# Mutating a nanobody against a bacterial antibiotic biosynthesis monooxygenase

Our target is a bacterial antibiotic biosynthesis monooxygenase: MERREFLAALGTAAAVSSTSQVFAQTGGGSHQKVNVALFVRLEAKPGKEADVAEFLKGGLPLAEAEPATIAWFGVRLGPSTFAIFDAFPDEAGRQAHLAGKVAAVLMAKAGDLLAEPPSIQKADVLASKLPG

Our starting binder is a nanobody, numbered sequentially along the chain: EVQLVESGGGVVQPGRSLRLSCAASGFEFSLYRMSWVRQAPGKGLEWIGDIFGGAFIKYNPSLKSLVTISRDDSTNTLYLQMNSLRAEDTAIYYCAKRGIVDDSGFDLWGKGTLVTVSS

The two are predicted to dock like this:
């Protein structure tokens, strides 16, 4: 409801643009440690679901070794569907992650574990809440 | 130096087979989707196929029965096996690199290797 009249009631391009910029600035402003992210979707092969779960758990030490990977989540979305969401201060940090060991191990195991290629989407962080 | 170098082209008789190689250097080869693309004389670019990760391969449906794409991440090499070659397969064959994120374009190209299918 607080964004209600800017977002819901306005149909003008100028008002929508202002709301979008305010929303992005509000979410990322002076406290945002992360500005870019990746959303990775992983679909396990039948019978490989537990292996994908263990693979994601094993990814944590590799992600912790990456100084620019500020947040990293390996998650399960359904019986065979998994995801990674991670966030970085800037494009340089995201590129360091994409060139890093987490990505390398994922690509090396993808053919054995996954029913289809990983879907890897770049994202802009519009708003974040992190400890500290 | 970041580069892709194709090899294995040349003159070959119709009905024969040919294997092309693409040597990659200067980047972490195993992270990237790799592609083969060809250009016949006077024609536009024709996508042959992609290989992503260890085992995910997609082919141009019109070429699927004629080609096999493979990669060896330990030697940073991409391969294109072509069988039962025909005169219309005469083209410059290019190796190309794509990013690992969805919807990445081609961000690195080799110089190509010419294959001429002629009796």

Every structure and binding outcome here is a computed prediction, and none has been measured.

## F56Y

Introduced into this binder, F56Y is predicted to be neutral for binding. F56, in CDR2, lies against target A110, G111, L114, E116 and P117, where a helix runs into a loop. Tyrosine keeps the ring and adds hydrogen bonds to the A110 and L114 backbones as the pose shifts. Those bonds may only repay the cost of taking a hydroxyl out of water. The starting binder remains our parent sequence.

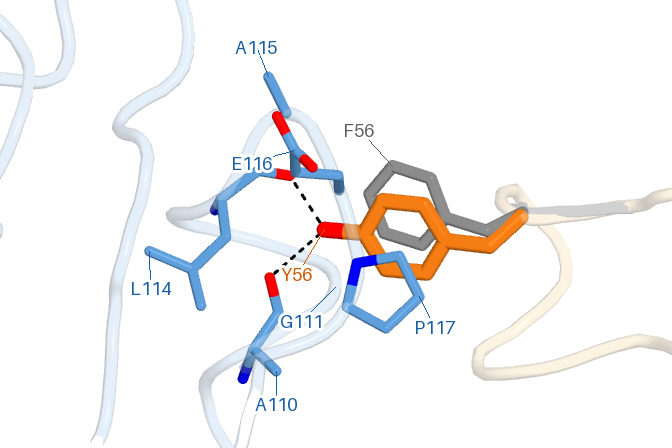
F56Y beside target A110, G111 and L114 to P117, with the old side chain gray, the new one orange and target residues blue. In every panel, a dashed line is a polar contact in that particular model; only those that persist from model to model count as bonds in the text.

## D102W

If we put D102W into this binder, the target is expected to find it a far looser partner. D102, in CDR3, pairs backbone to backbone with target strand residue I120, and also hydrogen-bonds to S119. With tryptophan, the binder cannot be placed reliably. A bulky ring probably cannot replace a small hydrogen-bond acceptor here, so we keep aspartate.

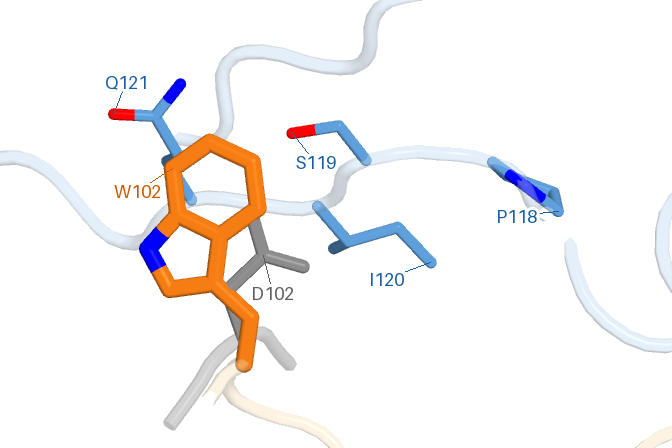
D102W laid onto the parent's pose, beside target P118 to Q121.

## G53H/A55R

The modeled complex suggests that G53H/A55R tightens binding relative to the parent sequence. Before, these CDR2 positions offered little beyond A55 grazing target G111. Now, in a shifted pose, H53 hydrogen-bonds to the target's M107 backbone and rests against A108 and G111. R55 bonds to the backbones of G111 and L114, despite the target's positive K45 nearby. Longer side chains seem to reach unused backbone groups, though we cannot divide the credit. Both mutations go forward.

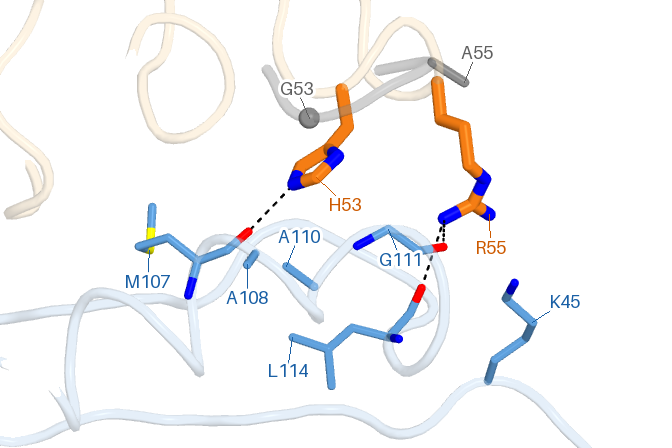
G53H/A55R beside target K45, M107, A108, G111 and L114, with the old binder laid onto the new pose.

## R98F

The R98F variant is predicted to associate about as readily as the parent sequence. In CDR3, arginine only brushes target A9, while phenylalanine leans on target M1. This looks like one minor contact traded for another, and we keep arginine.

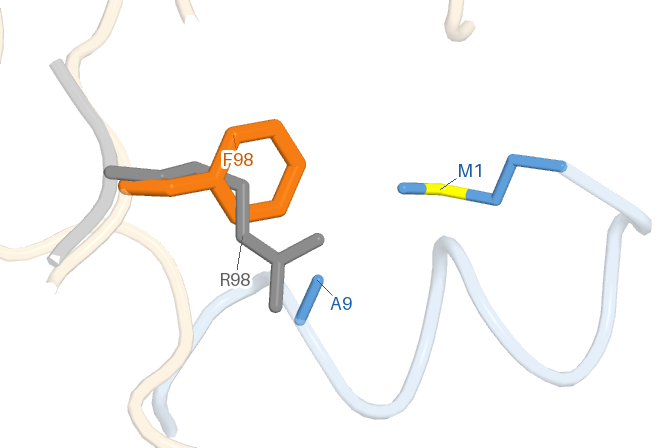
R98F with target M1 and A9.

## D50V/F56V

Set against the parent sequence, D50V/F56V shows inferior predicted binding. Binder position 50 has no lasting target contact either way. At 56, valine gives up the ring's contacts with target G111, A115, E116 and P117. The pose moves, and binder R55 lets go of G111. The lost ring is the likelier cause, but D50V could act indirectly. We take neither.

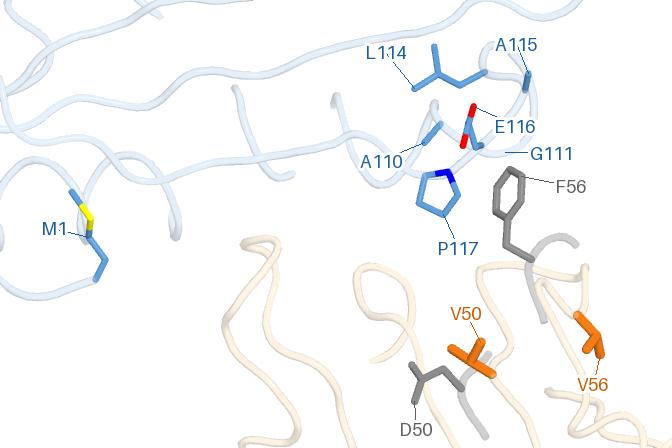
D50V/F56V with target M1, A110, G111 and L114 to P117.

## G105R

Computationally, the binder carrying G105R binds far less favorably than the parent sequence. This CDR3 glycine sits just within reach of target A9, and the variant has no dependable pose to inspect. Perhaps there is no room for arginine, or the loop needs glycine's backbone freedom. Glycine stays.

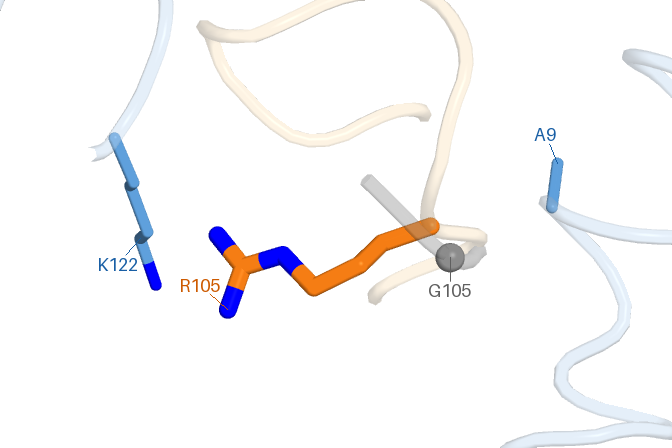
G105R laid onto the parent's pose, with target A9 and K122.

## D102M

D102M is a predicted setback for binding. Methionine preserves the backbone pairing with target I120 and touches Q121 in a shifted pose, but loses aspartate's hydrogen bond to S119 and its additional bond to the I120 backbone. Together with D102W, this suggests that the polar side chain itself matters, and we retain it.

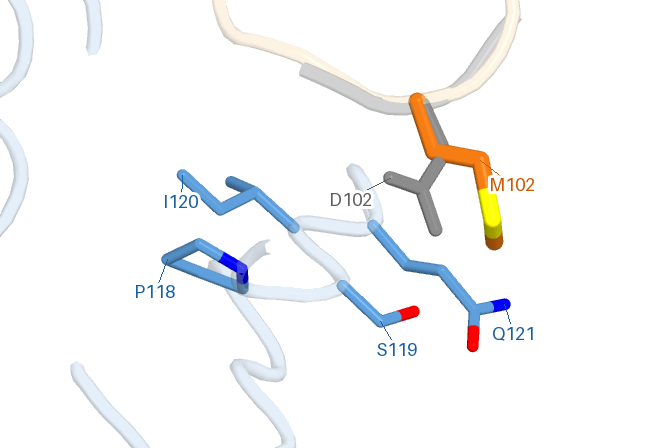
D102M beside target P118 to Q121.

## R55G/F106T

With R55G/F106T built in, the target is expected to find the binder a looser partner. Glycine removes R55's bonds to the target backbone at G111 and L114. In CDR3, threonine loses F106's hold on target F6, A9 and L10, a hydrophobic helix face. The pose also shifts, and binder F52 leaves target M107 and A110. Either mutation could be responsible, and we drop both.

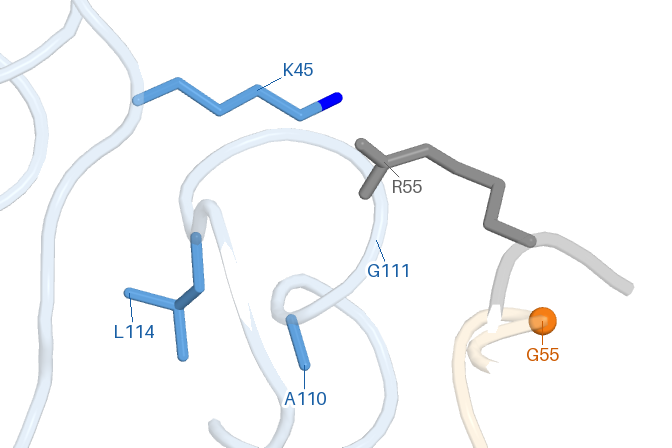
R55G with target K45, A110, G111 and L114.

## R33I/G105Y

Modeling suggests that R33I/G105Y greatly loosens binding relative to the parent sequence. R33, in CDR1, only skims target P117, as G105 does target A9, and the variant yields no trustworthy pose. Those faint contacts do not explain the loss. G105R makes us suspect position 105, but R33I is never tested alone. The parent sequence stands.

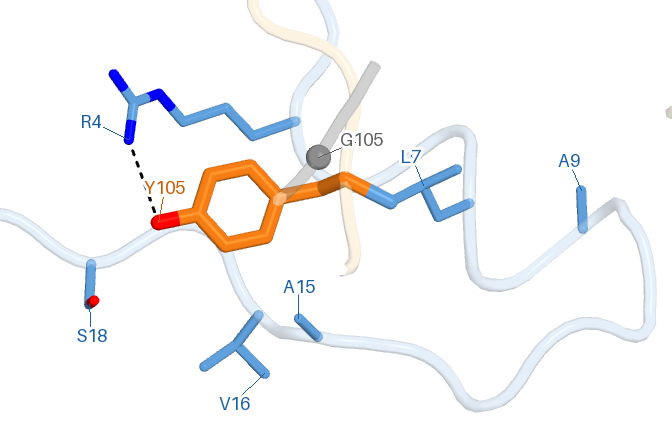
G105Y with target R4, L7, A9, A15, V16 and S18.

## F52Q

The F52Q variant is predicted to associate less readily than the parent sequence. F52, in CDR2, nestles against target M107, A110 and P117, bridging helix and loop. Glutamine makes only glancing contacts, and neighboring H53 slips from target A108 and G111 toward M107. A polar amide seems poorly suited to this nonpolar patch, so phenylalanine stays.

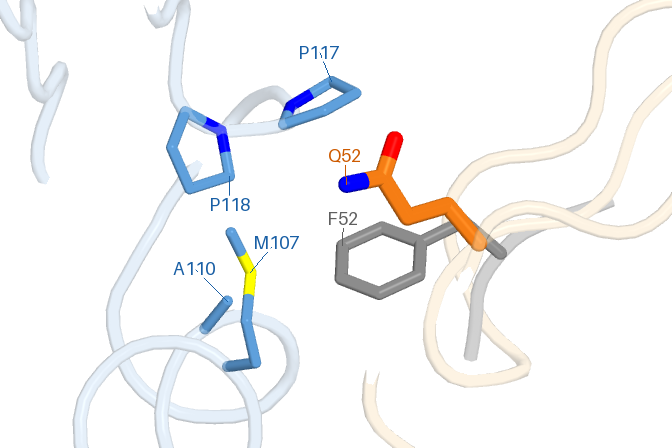
F52Q with target M107, A110, P117 and P118.

## V101T

Compared with the parent sequence, V101T has superior computed binding. Both side chains at this CDR3 position touch target L98, I120 and K122, so the contacts do not explain the gain. Threonine keeps valine's branched shape, and its hydroxyl might suit a partly exposed site near a lysine. We carry V101T forward.

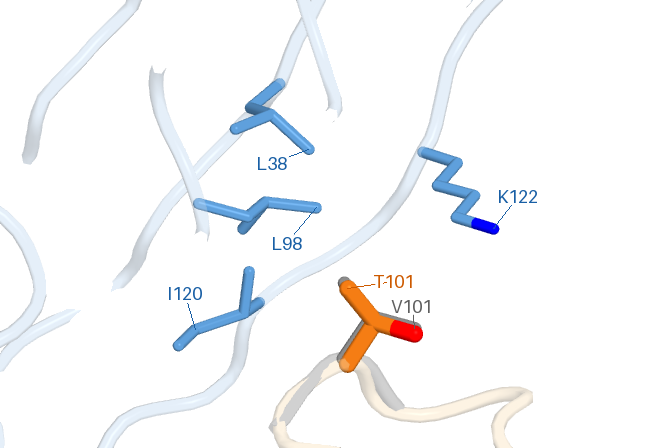
V101T with target L38, L98, I120 and K122.

## H53Y/F56W

In the computation, H53Y/F56W binds unfavorably compared with the parent sequence. Y53 touches target M107 but lacks histidine's backbone hydrogen bond. W56 still covers the target's helix end and loop, yet binder F52 loses target M107 and A110. Binder R55 trades its bond to target L114 for a salt bridge with D112. The larger rings may crowd CDR2, and we keep neither.

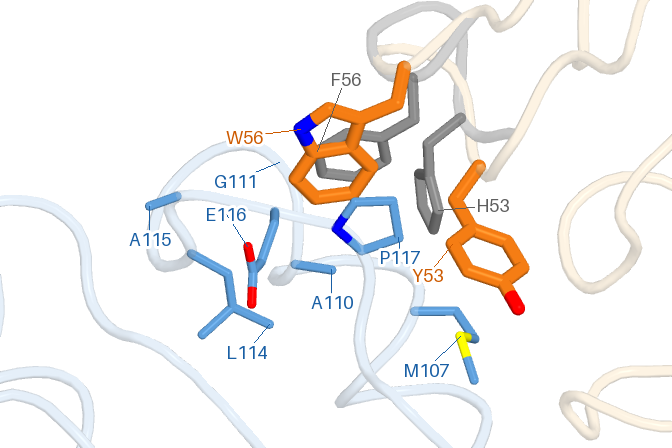
H53Y/F56W with target M107, A110, G111 and L114 to P117, the old binder laid onto the new pose.

## F52V

Introduced into this binder, F52V is a setback for predicted binding. Valine keeps none of the ring's contacts with target M107, A110 and P117, and the surrounding contacts rearrange. It is hydrophobic but apparently too short, so we leave it behind.

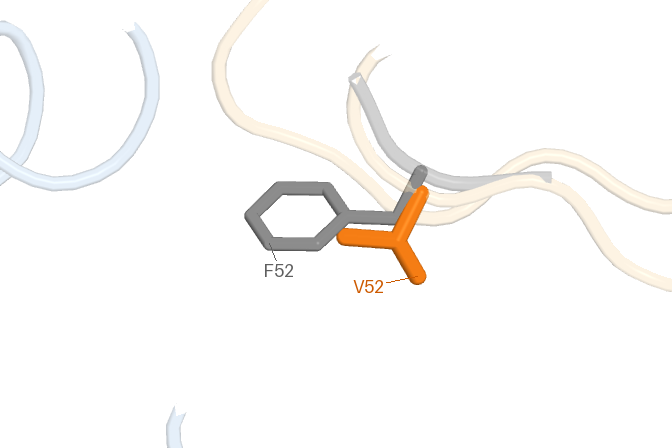
F52V, with the old binder laid onto the new pose.

## I100F

If we engineer in I100F, the target is expected to find the binder a tighter partner. Isoleucine, in CDR3, touches target L98 and M107, whereas phenylalanine lies against A103 and M107. The broad ring may fit this nonpolar helical surface more closely. I100F joins the parent sequence.

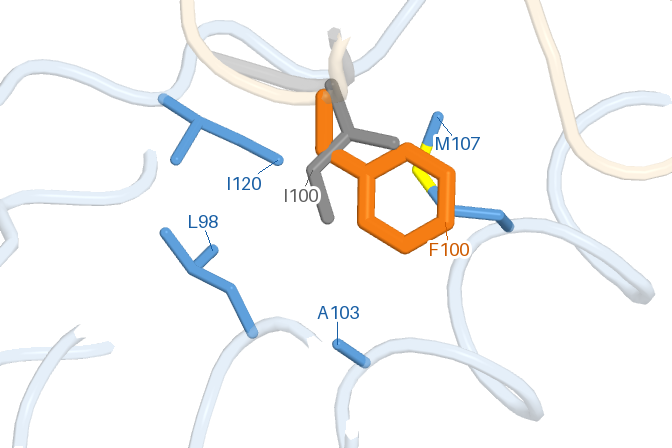
I100F with target L98, A103, M107 and I120, the old binder laid onto the new pose.

## H53Q

The modeled complex suggests that H53Q loosens binding relative to the parent sequence. Glutamine preserves the hydrogen bond to the target's M107 backbone but loses contact with A108 and G111. So histidine probably contributes through its ring as well as its hydrogen bond, and we keep it.

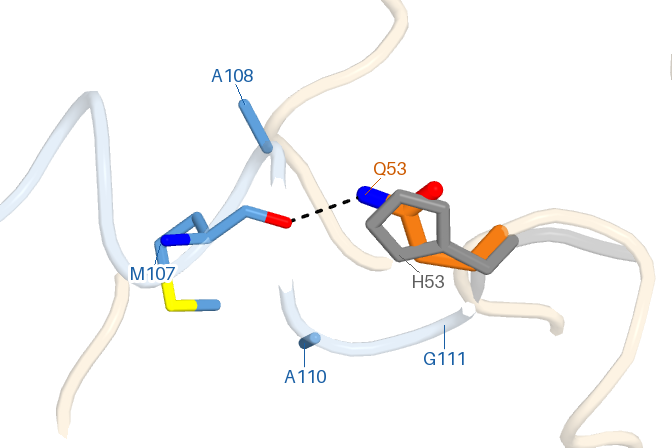
H53Q with target M107, A108, A110 and G111.

## F52L

The F52L variant is expected to associate less readily than the parent sequence. Leucine reaches target M107 but misses A110 and P117. As with glutamine and valine, the likely problem is a failure to span the patch that the ring covers. F52 remains.

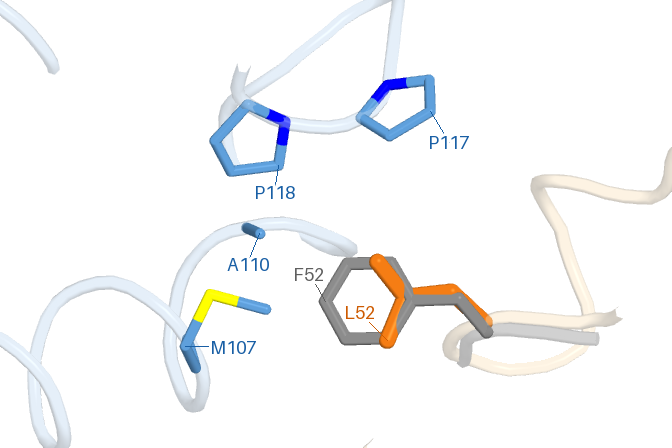
F52L with target M107, A110, P117 and P118.

## L31G/G105A

Set against the parent sequence, L31G/G105A has far inferior predicted binding. L31G removes a CDR1 side chain that rests on target A104, M107 and A108, while G105A adds a methyl group near target A9. No reliable pose emerges. Lost packing, a disturbed CDR3 or both could be responsible, and we adopt neither mutation.

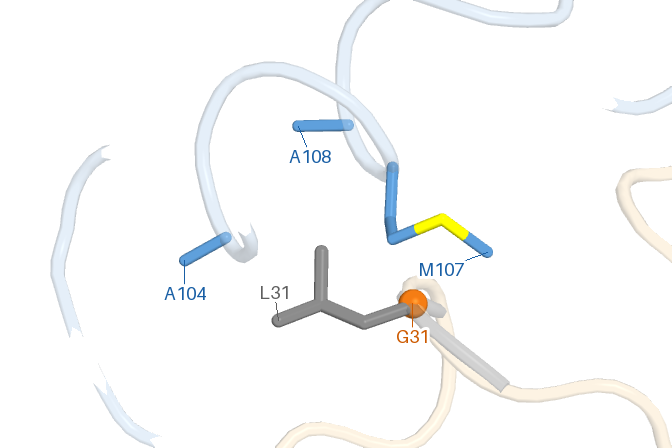
L31G laid onto the parent's pose, with target A104, M107 and A108.

## G53H/A55R/I100F/V101T

The best design in this series carries G53H/A55R/I100F/V101T, and is predicted to bind far better than the starting binder, with a confidently modeled interface.

Here is its sequence: EVQLVESGGGVVQPGRSLRLSCAASGFEFSLYRMSWVRQAPGKGLEWIGDIFHGRFIKYNPSLKSLVTISRDDSTNTLYLQMNSLRAEDTAIYYCAKRGFTDDSGFDLWGKGTLVTVSS

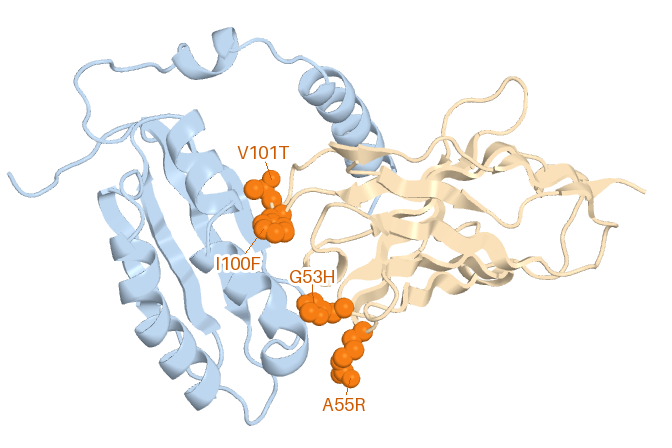
The whole final complex, with the target pale blue, the binder pale orange and side chains that differ from the start as orange spheres.

So what does this target want? The predictions favor nonpolar coverage of its helix from A103 to G111 and the loop through P117, supplied by binder L31, F52, F56 and F100. Phenylalanine is the best residue tried at 52 and 100, while 56 also accepts tyrosine. At 53, they favor histidine, which combines packing with a hydrogen bond to the target backbone. R55 arrives with it, but its own value is uncertain: in the final model it sits near target K45 without its earlier hydrogen bonds.

Along the target strand from S119 to K122, the predictions favor small polar side chains, threonine at binder position 101 and aspartate at 102. The target's F6, A9 and L10 form another hydrophobic patch, covered by binder F106 and framework residues V37, L45, W47 and W109, although no variant isolates their contributions.

The predictions argue against replacing binder D102 with a hydrophobic residue, removing the ring at 52 or putting arginine at 105. With less certainty, because the mutations come in pairs, they also discourage other replacements of G105, trimming positions 31, 55, 56 or 106, and enlarging 53 and 56 together.